A helical minibinder for a bacterial TOPRIM domain protein

A surface that mixes hydrocarbon, charge and exposed backbone poses a problem for any partner: nonpolar groups gain from burial, while polar groups need replacements for the water they lose. The site considered here, on a bacterial TOPRIM nucleotidyl transferase/hydrolase domain-containing protein, presents all three.

Target sequence: MLPDNNIDGSKKAILLVEGKSDIAFVRHLCNKLKEVNVIPYTLEEKGFALLSTGGSGNLKSWINLKIVEQFNIPWCLLQDSDIGSNEENKKKKQELESKGIKMYLTRKREPENYIHTDCLNFDVNFDDYSDAKVLINQADTNNVNRNKILETYFPKMSFENIREVEEYEDSYGNIRYEFTEMINDFLSIVD

Starting binder, 92 residues: NHQERIENNEDDMDYIRELLKLLRINLKIKKANLKEIRRRMKENPGDEEMMEMLREAKAVTKDNIAFSKKLIRVLTADLAEAEALMAELEAQ

Modelled complex:
């Protein structure tokens, strides 16, 4: 009679990502980290719906955010940092966090920068600031659609590959694990 | 290239279809909530504190329903455009 405003009657939260490939990225991270109990639950096990803002030219990111608000359940956002290219995402993050909405910006330019090159059957080099999607696409001998690079290659990564690419040293010298922290932070929005 | 355009448009159509499915389900929930709010207002005419809460909830729910209907209308049109584009691409 009085169902909550969840998406399909069973969801407790939403993670909004930029595109369909980012859903595959998050799922693989969750699955591999959960498999060895580095995280206690996958996001989907905790009742998250993984929704993309889409690559559609007919939708704007702000209208997509209003769509998410229509479901009236907690939500959070994962987005590219685009480090080295603009400050718009930092301002968007500040705005959303002032409303109590978690927004995570990747430490590297985009999710494709986290593809471990050992999982690729061709030679390519990129760093944290590179347009990795373009560089991988240019080197790709499998002729994969540029927009499907992430969902094609990231699922080939082992737990060990993920651990290596998520590791970073903070300004105090502590070793931290970017995606483990991100996922745990997102999990905290559901009690 | 041409094959990439087909694949990208298919992804767009799938995205819009899934979002419409979810929005339509959610709209039914909002409409049921509005019906329940109206029922409670009818049953509690003398409780002014509750009536004020229900009036506010009613107004918000009505606004949310109207916005959801607008979103569904816009996305339905976007899907029709994407379907038309697909037909053009496959004819080439």
């Amino acid at each position: 009679m009085l169902p909550d405003n969840n998406i399909d009657g069973s969801k407790k939260a939403i993670l909004l990502v930029e595109g369909k490939s980012d859903i595959a990225f998050v799922r693989h991270l969750c699955n591999k980290l959960k498999e060895v109990n580095v995280i206690p639950y996958t996001l989907e096990e905790k009742g998250f719906a993984l929704l993309s803002t889409g690559g559609s030219g007919n939708l704007k990111s702000w209208i997509n955010l209003k769509i998410v608000e229509q479901f009236n359940i907690p939500w959070c956002l994962l987005q590219d940092s685009d480090i080295g290219s603009n400050e718009e995402n930092k301002k968007k993050k500040q705005e959303l966090e002032s409303k109590g909405i978690k927004m995570y910006l990747t430490r590297k330019r985009e999710p494709e920068n986290y593809i471990h090159t050992d999982c690729l059957n061709f030679d390519v080099n990129f760093d944290d600031y590179s347009d990795a999607k373009v560089l991988i696409n240019q080197a790709d001998t499998n002729n994969v659609n540029r927009n499907k690079i992430l969902e094609t290659y990231f699922p080939k990564m082992s737990f060990e590959n993920i651990r290596e690419v998520e590791e970073y040293e903070d300004s105090y010298g502590n070793i931290r694990y970017e995606f483990t922290e991100m996922i745990n932070d997102f999990l905290s929005i559901v009690d | 290239n041409h094959q990439e355009r087909i694949e990208n448009n298919e992804d767009d159509m799938d995205y819009i279809r899934e979002l419409l499915k979810l929005l339509r389900i959610n709209l039914k929930i909002k409409k049921a909530n509005l019906k329940e709010i109206r029922r409670r207002m009818k049953e509690n005419p003398g409780d002014e504190e509750m009536m004020e809460m229900l009036r506010e909830a009613k107004a918000v729910t009505k606004d949310n329903i109207a916005f959801s209907k607008k979103l569904i209308r816009v996305l339905t049109a976007d899907l029709a455009e994407a379907e038309a584009l697909m037909a053009e691409l496959e004819a080439q």

The binder meets the target with two helices. Each mutant is compared with the reference, the best design so far. All structures and outcomes come from computational prediction, with no assay behind them.

The first mutant combines E4->Q, L19->Q and L71->I, and is predicted to destabilize the complex. In the reference, binder E4 rests on target N145, and both leucines on target I67. The mutant cannot be placed reliably. Poorer nonpolar cover for I67 is plausible, but no single swap can be blamed.

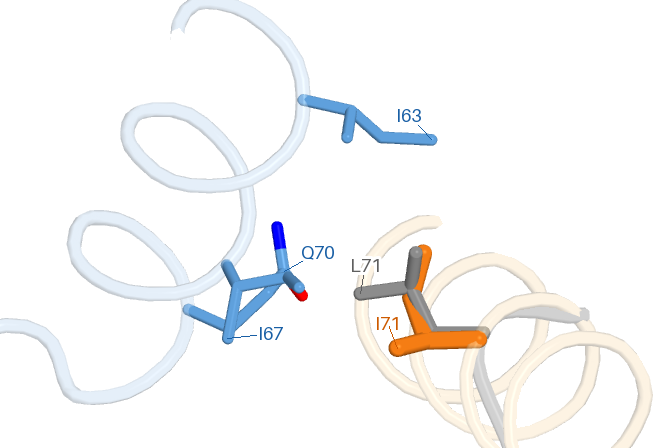
L71->I near target I63, I67 and Q70, with the old side chain gray, the new one orange and target residues blue. The close-ups each come from a single predicted structure, whose polar contacts are dashed; some don't hold up in repeat predictions, and the text doesn't count them.

With L19->W, predicted affinity increases. Where leucine meets only target I67, tryptophan reaches target L16, L51, N64, I67 and F71 and hydrogen-bonds to the S52 backbone. Binder Y15 and K30 lose their bonds to target backbone, but the indole, a broad nonpolar ring with one donor, apparently more than compensates. This mutant becomes the reference.

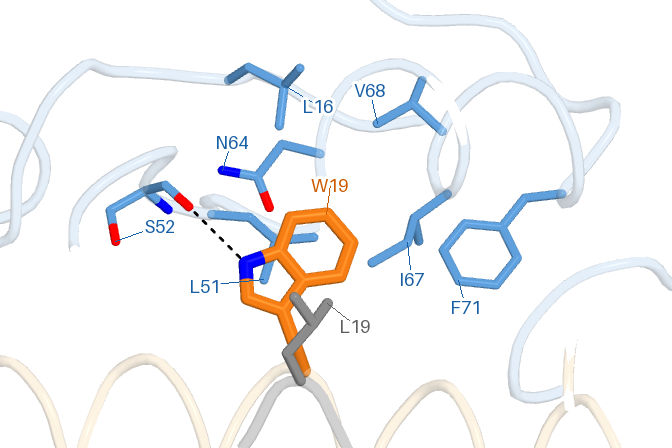
L19->W among target L16, L51, S52, I67 and F71.

Together, L22->P, I29->A and E36->Y are predicted to be severely damaging. Binder L22 and I29 lie against target L51 and D8, respectively, while E36 has no steady partner. No dependable binding mode remains. Proline may disrupt the first helix, though its effect is not isolated.

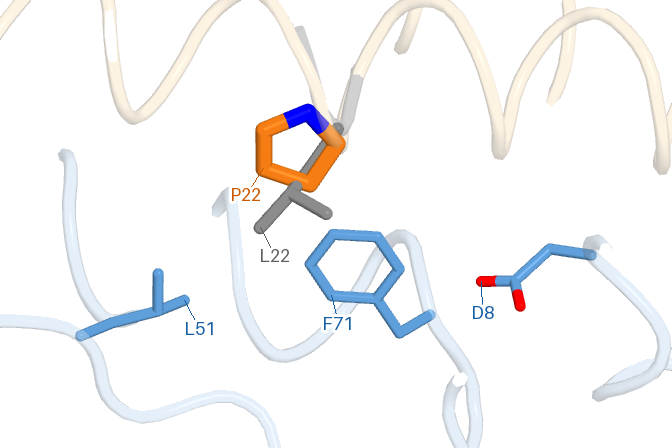
L22->P beside target D8, L51 and F71.

The combination E4->D, E7->L and Y15->H decreases predicted affinity. Beforehand, both glutamates engage target N145, and the tyrosine covers target S52 to G54 and hydrogen-bonds to target N64. The mutant's placement is uncertain, so lost polar pairing is only a possible cause.

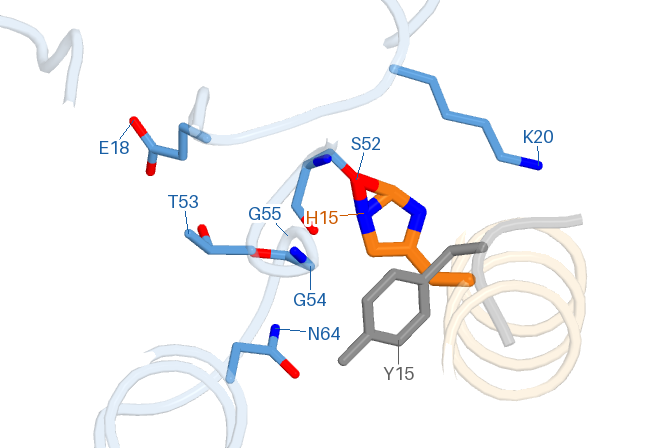
Y15->H near target K20, S52 to G55, and N64.

L75->A is predicted to destabilize the complex greatly. This second-helix leucine leans on target I63, and with alanine no convincing complex emerges. A methyl group is probably too short to preserve that hydrophobic support.

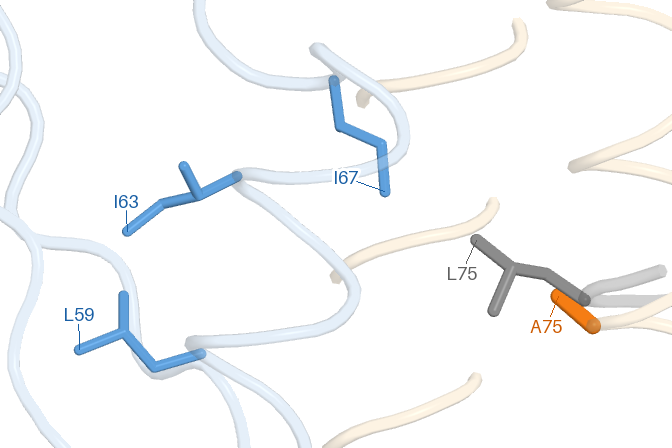
L75->A with target L59, I63 and I67.

K70->R is predicted to be tolerated, without gain. Neither cation contacts the target steadily, which fits the outcome, although binder Y15 and W19 lose interactions with target N64. The reference keeps lysine.

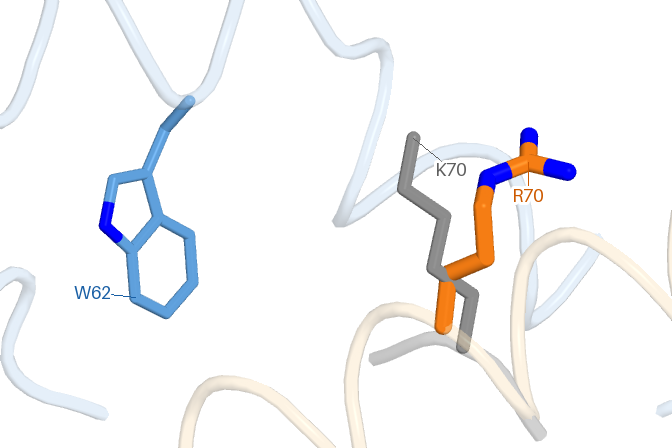
K70->R shown with target W62.

When the binder receives N64->Y, predicted affinity decreases sharply. The asparagine only grazes target Q70, and the mutant finds no reliable orientation. So slight a contact does not explain so large an effect.

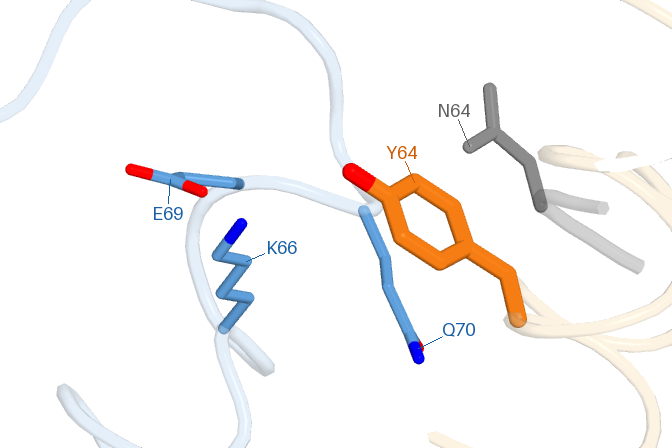
Binder N64->Y near target K66, E69 and Q70.

At the same position, N64->L is predicted to be damaging. Leucine sits more fully against target Q70, and binder Y15 gains a bond to the target T53 backbone, but binder W19 loses touch with target N64. The local gain may come at the cost of fit elsewhere.

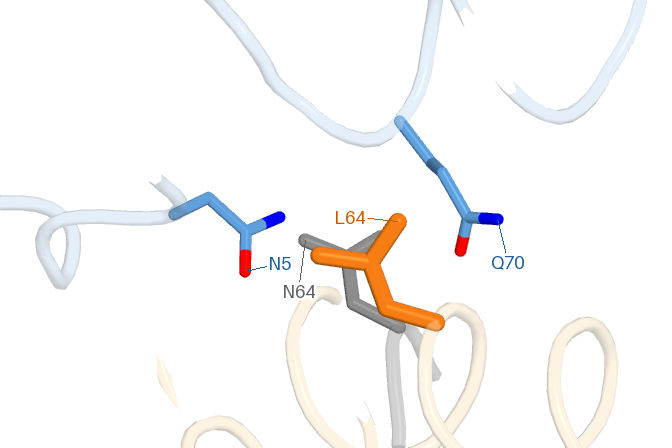
Binder N64->L with target N5 and Q70.

The triple swap F67->H, S68->G and V74->I is predicted to be advantageous. Phenylalanine lies on target K66 and Q70; histidine keeps the Q70 contact and uses its polar ring to hydrogen-bond to the target L65 backbone. Binder G68 and I74 merely brush the target. Elsewhere, binder Y15 and W19 trade target N64 for W62, and binder L22 reaches target F71. The credit cannot be divided, and all three swaps enter the reference.

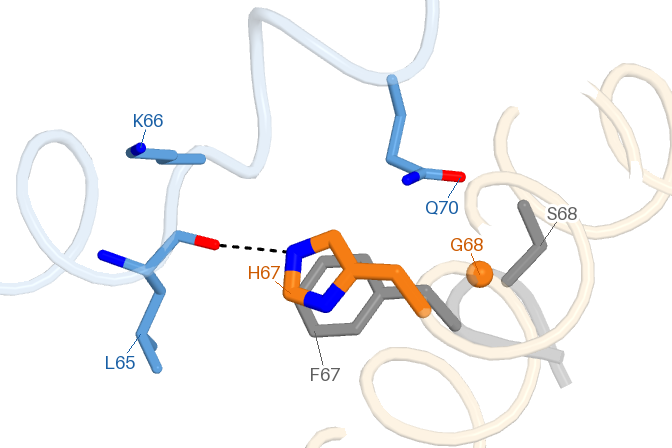
F67->H and S68->G beside target L65, K66 and Q70.

L22->D is predicted to be highly damaging. The leucine nestles among target I7, L51 and F71, whereas the mutant has no trustworthy docked structure. Burying a carboxylate among these nonpolar groups would probably cost hydration and return little.

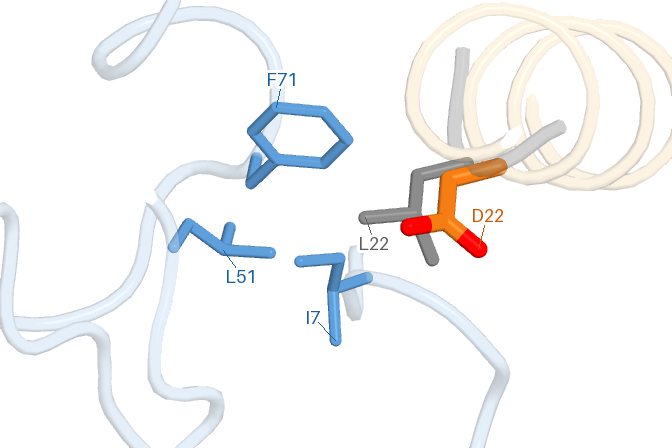
L22->D among target I7, L51 and F71.

Binder N64->F leaves predicted affinity essentially unchanged and is not adopted here. Both residues bond to target Q70 through their own backbone, which needs no particular side chain. Tyrosine and leucine were tried before neighboring binder positions 67 and 68 changed, so their poorer showing may reflect that context.

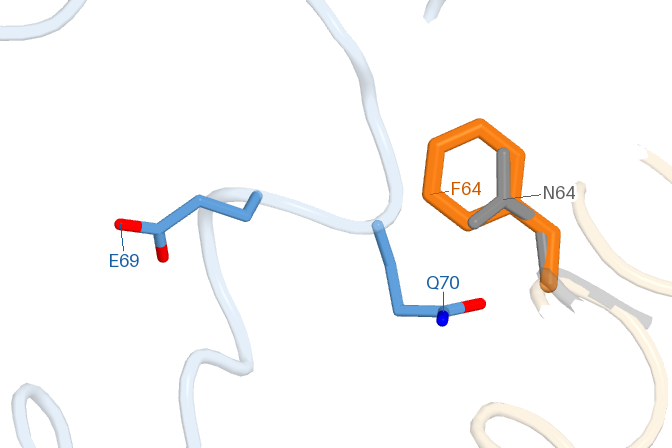
Binder N64->F near target E69 and Q70.

L22->F is predicted to be neutral. The ring retains target I7, L51 and F71 and adds D8, while binder N26 loses its bond to the target Q70 backbone. The patch seems to accept either large hydrophobe, and leucine stays.

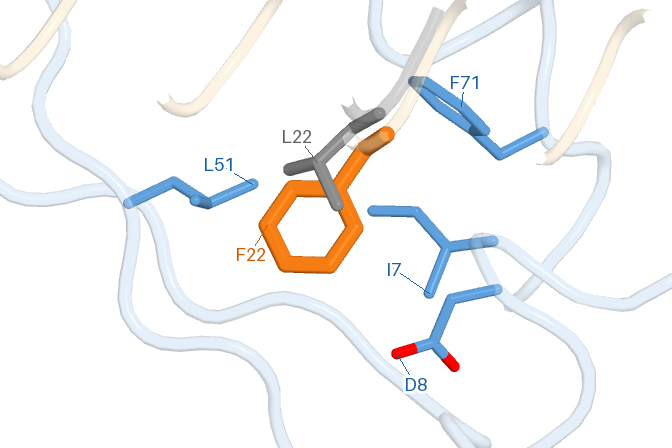
L22->F with target I7, D8, L51 and F71.

A mutant carrying Y15->D, R38->E and N64->F is predicted to stabilize the complex. Tyrosine contacts target T53, G54, N58 and W62; aspartate instead hydrogen-bonds to target S52 and the G55 backbone, donors well suited to a compact carboxylate. Nearby, binder D14 gains a salt bridge to target K20. Binder position 38 has no steady contact either way, and F64 alone was neutral, so D15 is the likeliest contributor, though untested singly. The reference takes all three.

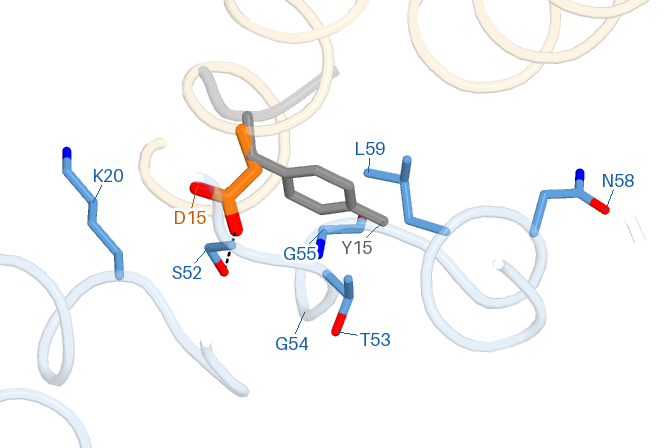
Y15->D near target K20, S52 to G55, and N58.

With E7->D, D12->E and I74->Q, predicted affinity decreases steeply. Binder D7 keeps the bond to target N145 but no longer reaches K148, while binder E12 and Q74 let go of target G55 and N58, respectively. Binder N8 and D15 also shed hydrogen bonds. These losses may add up, suggesting that side-chain length matters even when charge is conserved.

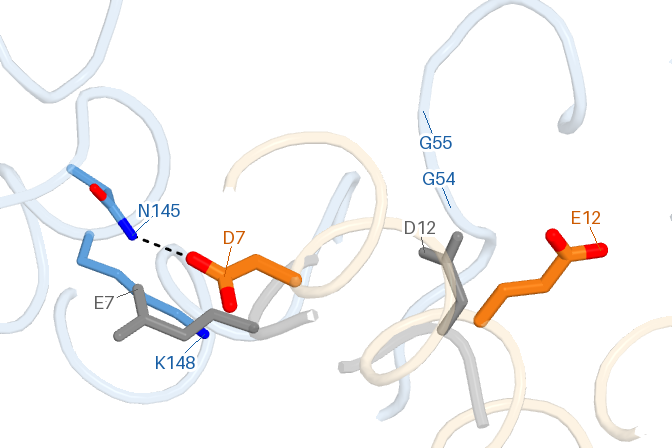
E7->D and D12->E with target G54, G55, N145 and K148.

K30->L is predicted to destabilize the complex strongly. Lysine donates a hydrogen bond to the target Q70 backbone; leucine cannot, and settles against target N5. Farther along the helix, binder D12 and D15 disengage from target G55, so the lysine may help position the whole helix.

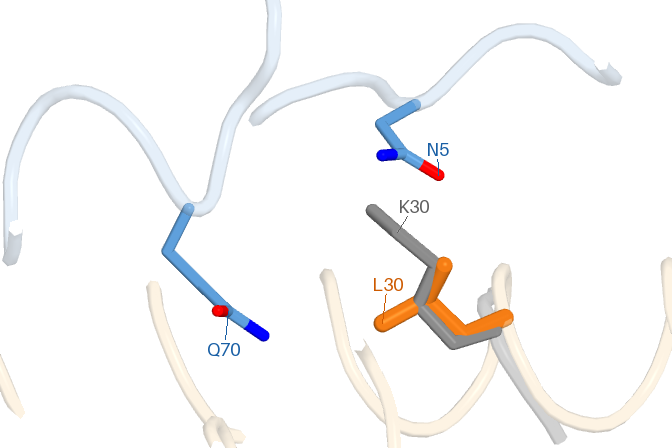
K30->L near target N5 and Q70.

E7->Y, I16->L and L75->Y are jointly predicted to be very damaging. In the reference, binder E7 engages target N145 and K148, I16 covers target G55 and S56, and L75 meets target L59. The mutant yields no credible arrangement. The new shapes may fit poorly, but their effects cannot be separated.

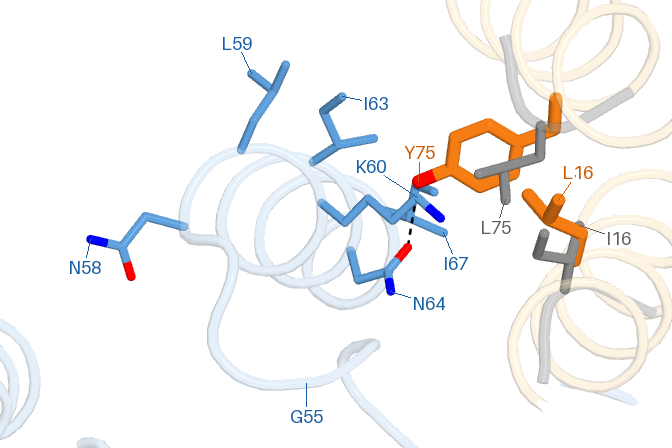
L75->Y and I16->L near target G55, N58, L59, I63 and I67.

The best design carries Y15->D, L19->W, R38->E, N64->F, F67->H, S68->G and V74->I. Its predicted affinity is far above that of the start, and its interface is modelled with confidence.

Final sequence: NHQERIENNEDDMDDIREWLKLLRINLKIKKANLKEIERRMKENPGDEEMMEMLREAKAVTKDFIAHGKKLIRILTADLAEAEALMAELEAQ

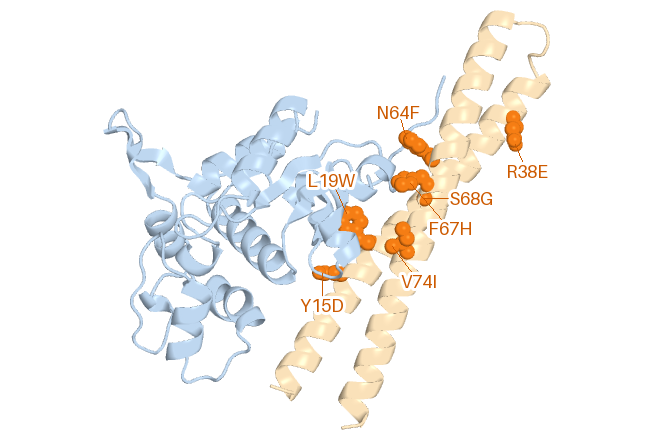
The final complex, with the target pale blue, the binder pale orange and side chains that differ from the start as orange spheres.

For this target, the predictions favor a hydrophobic center with polar flanks. At the center, binder W19 spans target L16, L51, L59, I67 and F71 while bonding to the S52 backbone, supported by leucine or phenylalanine at binder position 22 and leucine at 75. On one flank, binder E7 and N8 hydrogen-bond to target N145, binder D11 and D14 pair with target K20, and binder D15 meets target S52 and G55. On the other, binder N26, K30 and H67 offer hydrogen bonds to the target backbone at Q70 and L65. Single swaps support the choices at 19, 22, 30 and 75; the rest are inferred from contacts and grouped swaps. In the binder, the predictions disfavor an acid, and probably proline, at 22, truncation at 75, and loss of the donor at 30.